Q: The starting design is a nanobody against a lytic murein transglycosylase from unclassified Synergistota.

Target: METALVQAAAFWKYSIKYSAPIDLVIAVAQTESRFDPGARSPAGAAGVMQVMWRVHSGLLLANGIMDEAQLHDPELGIAAGSLLLSRYLRAEGDVKTALGRYFGGSPTVYWKRVSRNLEWLHRADIVPRLAP

Starting binder: DVQLQASGGGSVQAGGSLRLSCVASQNGIRFLEAGWYRQVPGSQRERVALIFSDFINYAGSVEGRFTISRDNAKNSIYLQMNNLKPEDSAVYYCRAANEDSYWGQGTQVTVSS

Structure prediction before any mutation:
Amino acid sequence: METALVQAAAFWKYSIKYSAPIDLVIAVAQTESRFDPGARSPAGAAGVMQVMWRVHSGLLLANGIMDEAQLHDPELGIAAGSLLLSRYLRAEGDVKTALGRYFGGSPTVYWKRVSRNLEWLHRADIVPRLAP
Amino acid sequence: DVQLQASGGGSVQAGGSLRLSCVASQNGIRFLEAGWYRQVPGSQRERVALIFSDFINYAGSVEGRFTISRDNAKNSIYLQMNNLKPEDSAVYYCRAANEDSYWGQGTQVTVSS
């Protein structure tokens, strides 16, 4: 409950800050962790957005995310994921390829999962309800 | 089974404009991502423009001259092409995607000197 409000505010703040589509950021968060800030994969992916500190620490440090534990903070974890997604979108120029780089595996499998969550978000009109 | 119909191609002189349209055959279908691609014979199809929500990407060669837009109510995707150059001559294909990906059959654009 409390974390849901923190997450909603963070999705709005950091999708704007990093110019990433908010619906895409939310769909990735749902796909990666179902919005669980405590989530951690065996490979070390951490938090709501399942970011790998080991892979991205230089970029994260440069952007004010100062240690791996902060990836479990709902706000800072969403900031990290939004930043990474924005950079992949701009580098690749299309969403499926950018998601493949975010995931680090099959773009086709990941696209199917994320697109189903996107369709759910759009049908439920979730994004307007998260607006401040 | 969804079909995309691309139209609006034709012949123009350099500096001219064209507007391409792409209409989905099936009402009620929603697309997450849409785009325009082009192909010259013997070359790979290249992305010209892509739109996803508020994210838009253009090929560097067309940026500032082309504008992609969409009208979800009409199931339509558009490409406004201004200041056309001979190098823009190609078959233009629209693409739209949800979980699945769909392609139009193409429309020829020919820009003469």

How does it sit?

A: Every structure and outcome here is computed, with no experiment behind it. Numbering runs sequentially along each chain, not by an antibody scheme.

In the binder's CDR2, F52 rests against target P21, L24, V95, W111 and L118, and F55 against target P21, L89 and G93. Binder L50, N57 and framework R47 meet the target's G93–D94 loop. In CDR1, L32 lies along the target helix bearing W111, while E33 hydrogen-bonds to the backbone of target V95. In CDR3, N98 and E99 make backbone hydrogen bonds to target W111, and E99 pairs with target R116.

Q: Does the binder bind the target better with F52V?

A: No, it is predicted to be far worse. The phenylalanine spans a hydrophobic patch on the target, and with valine the binder has no reliable placement. The short side chain probably cannot cover that surface. The starting design remains the parent, on which the next candidate is built.

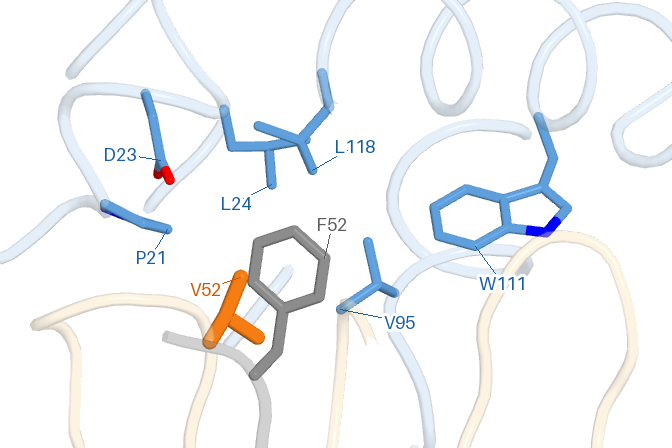
F52V is shown with the old side chain gray, the new one orange, and target residues including L24, V95 and W111 blue. Only one of the repeated predictions is pictured each time, with dashes for its possible hydrogen bonds; the text counts only contacts that most of the models share.

Q: What would you expect from S53M?

A: Expect much weaker binding. This CDR2 serine only grazes target P21 and D23, yet methionine leaves the binding mode uncertain. There may be too little room for a long side chain, though such light contacts do not settle the cause.

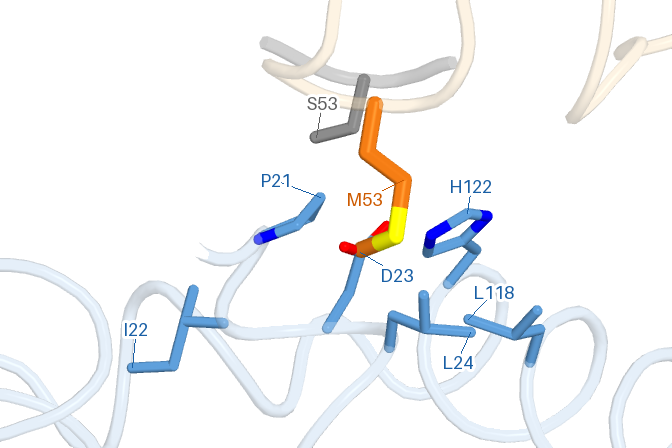
S53M is laid onto the parent's pose near target P21, D23 and L24.

Q: Is the D54P candidate predicted to be the better binder?

A: No, predicted far worse. Binder D54 just brushes target P21, so lost contact hardly explains why no dependable complex emerges. Proline restricts the backbone and might distort the CDR2 turn between F52 and F55.

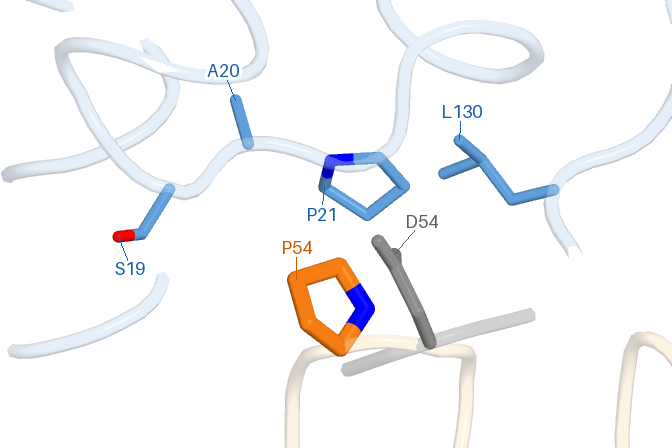
D54P is shown with target S19, A20 and P21.

Q: Does F55I make the binder less effective?

A: Yes, much less effective in the prediction. The ring lies against target P21, L89 and G93, whereas the isoleucine candidate finds no convincing fit. Isoleucine is hydrophobic too, which suggests that the ring's reach or flat shape matters.

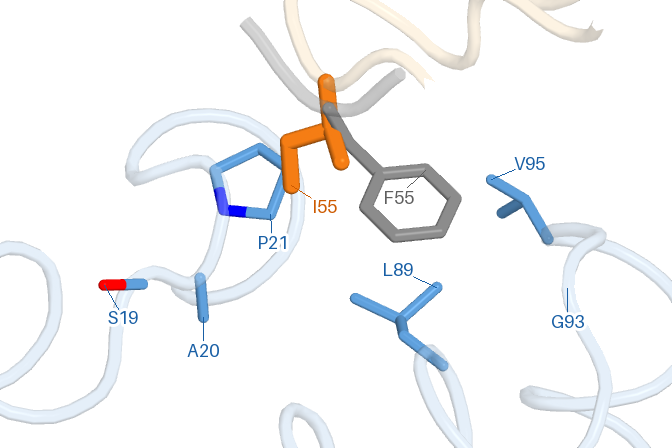
F55I is overlaid on the parent's pose beside target P21, L89 and G93.

Q: Does binding improve with F52H?

A: No, modelled binding is far worse, and no trustworthy pose remains. Histidine keeps a ring but is smaller and more polar, probably a poor match for target L24, V95 and L118. Like valine, it offers less nonpolar surface than phenylalanine.

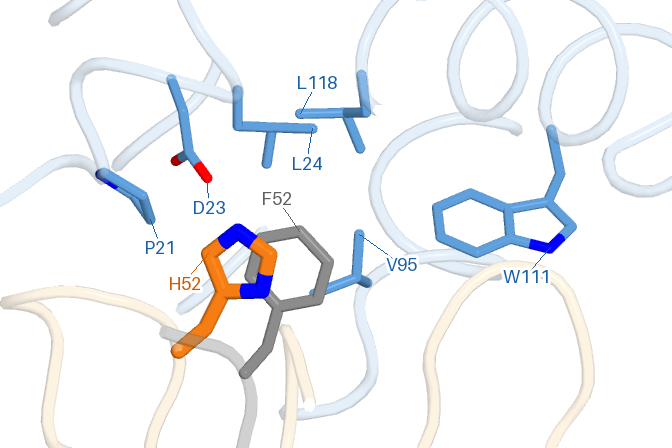
F52H is shown among target P21, L24, V95, W111 and L118.

Q: What should I expect from F55T?

A: Expect much weaker binding. Threonine keeps target P21 but loses L89 and G93, and the binder shifts. Its Y37 and R47 gain hydrogen bonds to the target backbone at G93 and L89, respectively, while its L32, L50 and N57 part from target E119, D94 and G93. Together with F55I, this suggests that the large ring helps set the binder's orientation.

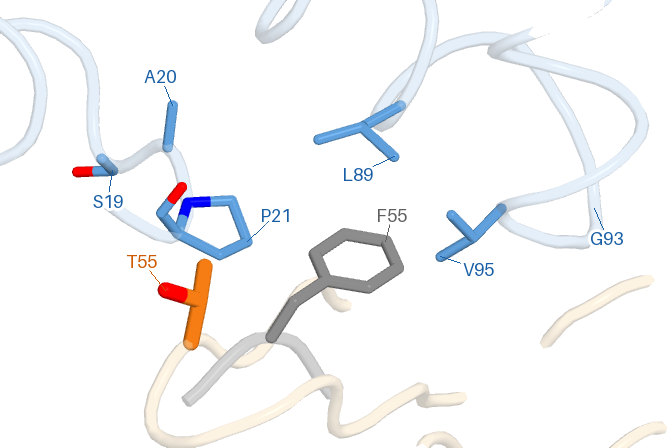
F55T is shown with target P21, L89, G93 and V95.

Q: Is A97L predicted to give the better binder?

A: Yes, predicted better. The CDR3 alanine has no consistent target contact, while leucine reaches target W111. That tryptophan loses its contact with binder F52 and its backbone hydrogen bond with binder E99, but the new hydrophobic packing apparently outweighs both. A97L is carried forward in the parent.

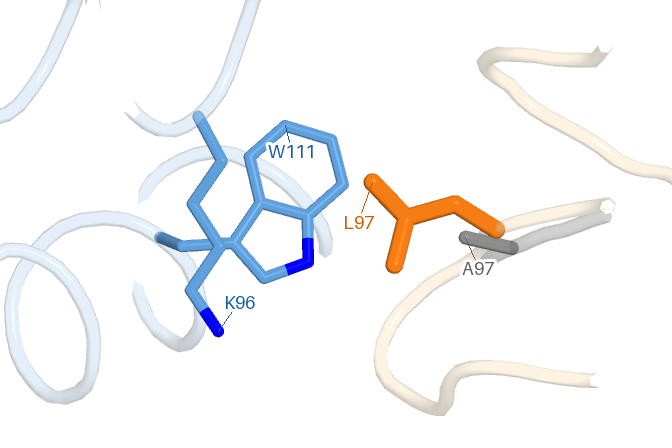
A97L is shown beside target K96 and W111.

Q: Does E99F render this parent less effective?

A: Yes, far less effective by prediction. The glutamate lies against target K112 and R116 and forms a salt bridge with R116. With phenylalanine, the binder cannot be placed with confidence, plausibly because a bulky neutral ring cannot replace that charge pairing.

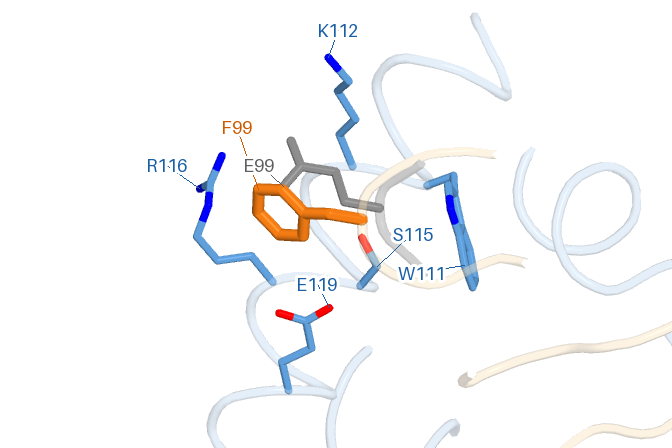
E99F is shown with target K112, S115 and R116.

Q: Does the binder do better with L50I?

A: Yes, predicted binding is better. Both side chains touch target D94. Elsewhere, binder L97 gains contact with target K96, and binder R30 comes near the like-charged target R123. Isoleucine branches closer to the backbone and may adjust the fit, but the contacts give no clear explanation. The parent now carries L50I/A97L.

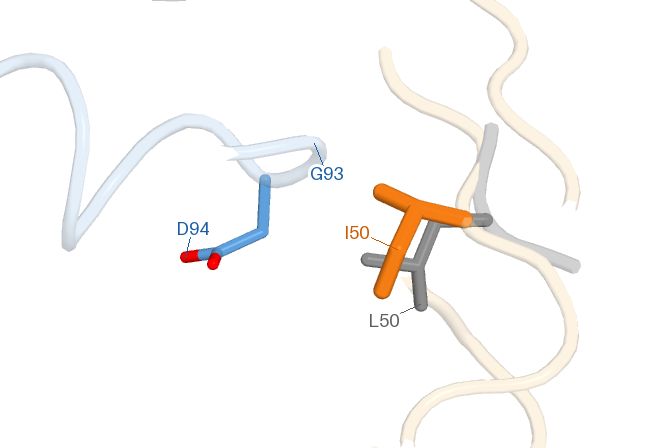
L50I is shown next to target G93 and D94.

Q: What would you expect if E99F were applied to this new parent?

A: Expect much weaker binding again. Here binder E99 sits near the like-charged target E119 while still bridging to R116. Phenylalanine would remove that repulsion, yet it gives no reliable complex, so the glutamate seems worth its cost.

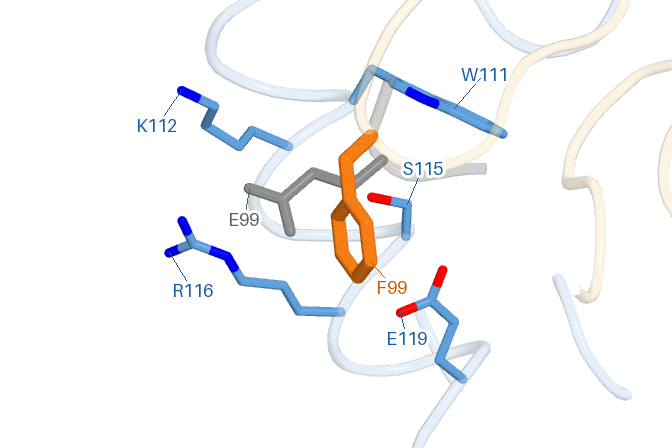
E99F is laid onto the parent's pose near target K112, R116 and E119.

Q: Is the I50H candidate predicted to bind better?

A: No, predicted far worse. Histidine still touches target D94, which gains a salt bridge with binder R47 and loses its packing with binder E33. Binder R30 also moves away from target R123. These changes do not account for so large a drop, though the position may prefer an aliphatic side chain to a polar ring. The parent keeps I50.

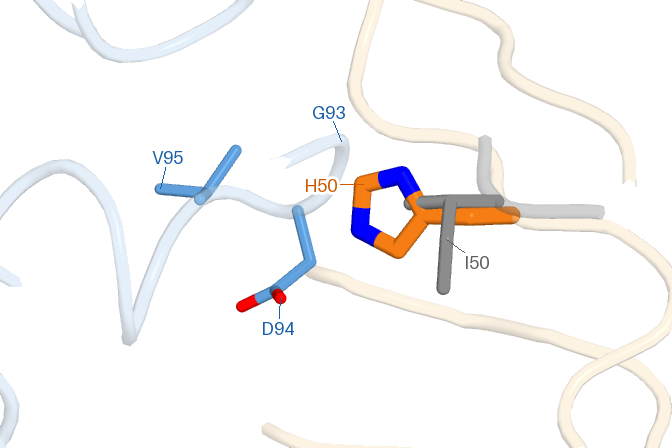
I50H is shown with target G93, D94 and V95.

Q: Does E99V make the binder less effective?

A: Yes, computed binding is far weaker. Valine cannot form glutamate's salt bridge with target R116, and the pose becomes uncertain. Since small and large hydrophobic substitutions both fare badly, the lost charge is the likelier common cause.

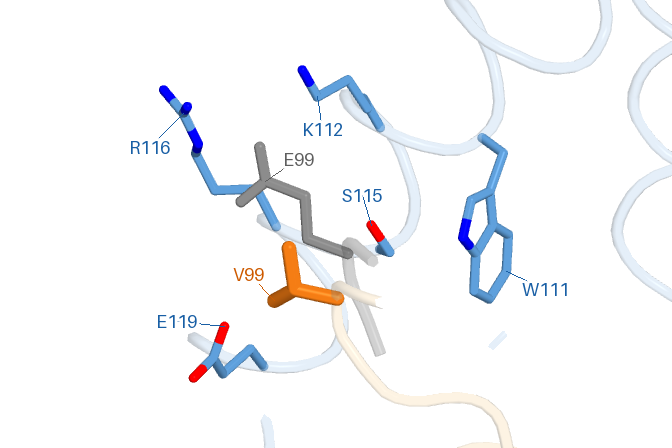
E99V is shown beside target K112, R116 and E119.

Q: Does the binder bind better with F52I?

A: No, it is predicted to be far worse. In this parent the ring contacts target P21, L24, V95 and L118, and isoleucine yields no credible arrangement. Taken with valine and histidine, this suggests that the patch needs a side chain both large and nonpolar.

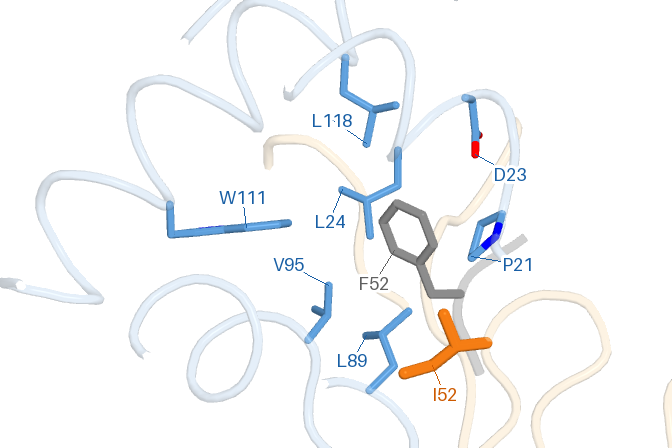
F52I is shown among target P21, L24, V95 and L118.

Q: What would you expect with E33R?

A: Expect much weaker binding. Binder E33 touches target D94 and V95 and hydrogen-bonds to the V95 backbone, despite sharing D94's charge. Arginine could in principle pair with D94, but this candidate has no well-defined pose. A backbone NH needs an acceptor, which glutamate supplies and arginine's side chain does not, and the extra length may also crowd the site.

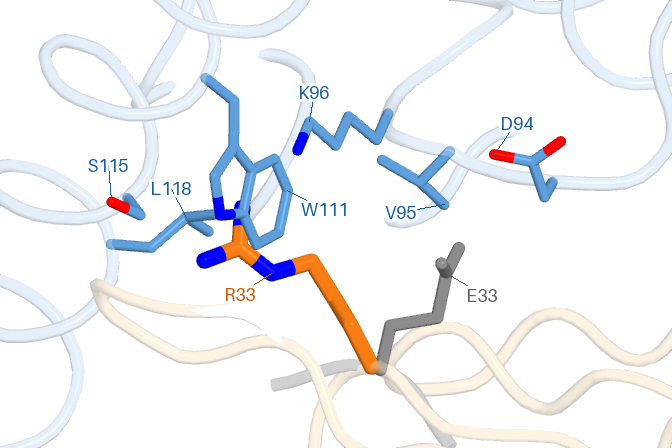
E33R is overlaid on the parent's pose near target D94, V95 and K96.

Q: Is S101D predicted to give the better binder?

A: Yes, predicted better. The CDR3 serine makes no lasting target contact, whereas aspartate forms a salt bridge with target K96. Binder E33 also gains a hydrogen bond to that lysine's backbone, and binder R30 is no longer close to target R123. The new charge pair probably drives the gain, and S101D joins the parent.

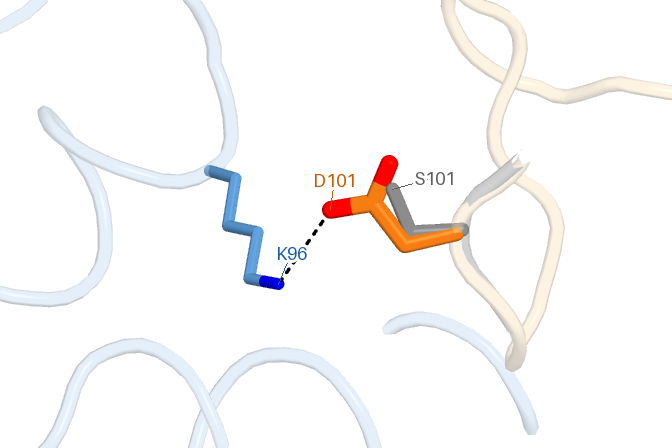
S101D is shown with target K96.

Q: Which design is best overall?

A: It is L50I/A97L/S101D, predicted to bind far better than the start, with a confidently modelled interface.

Final binder: DVQLQASGGGSVQAGGSLRLSCVASQNGIRFLEAGWYRQVPGSQRERVAIIFSDFINYAGSVEGRFTISRDNAKNSIYLQMNNLKPEDSAVYYCRALNEDDYWGQGTQVTVSS

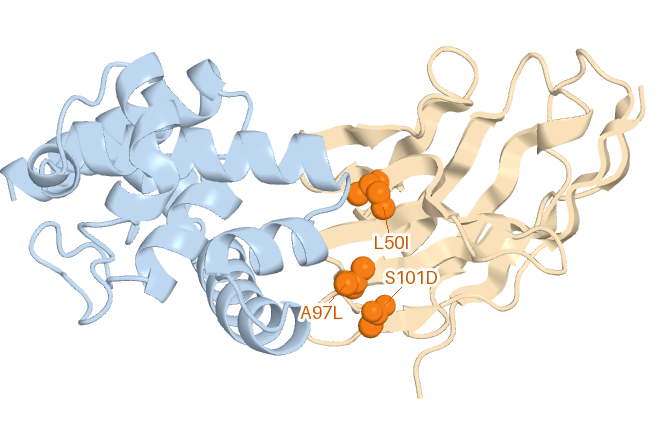
The whole final complex shows the target in pale blue and the binder in pale orange, with the L50I/A97L/S101D side chains as orange spheres.

Q: What does this target want from a binder?

A: The predictions favor phenylalanine at binder positions 52 and 55, covering the hydrophobic surface around target P21 and V95. They also favor isoleucine at 50, against target D94, and leucine at 97, against target K96 and W111. Binder L32 adds packing along the helix, though no substitution probes it.

Around that core, they favor acidic binder residues: E33 for the target backbone at V95 and K96, E99 for target R116, and D101 for target K96.

They argue against smaller or more polar replacements for either phenylalanine, histidine at 50, methionine at 53, proline at 54 and hydrophobic residues at 99. They also disfavor arginine at 33, where backbone hydrogen bonding appears to matter more than the neighboring negative charge.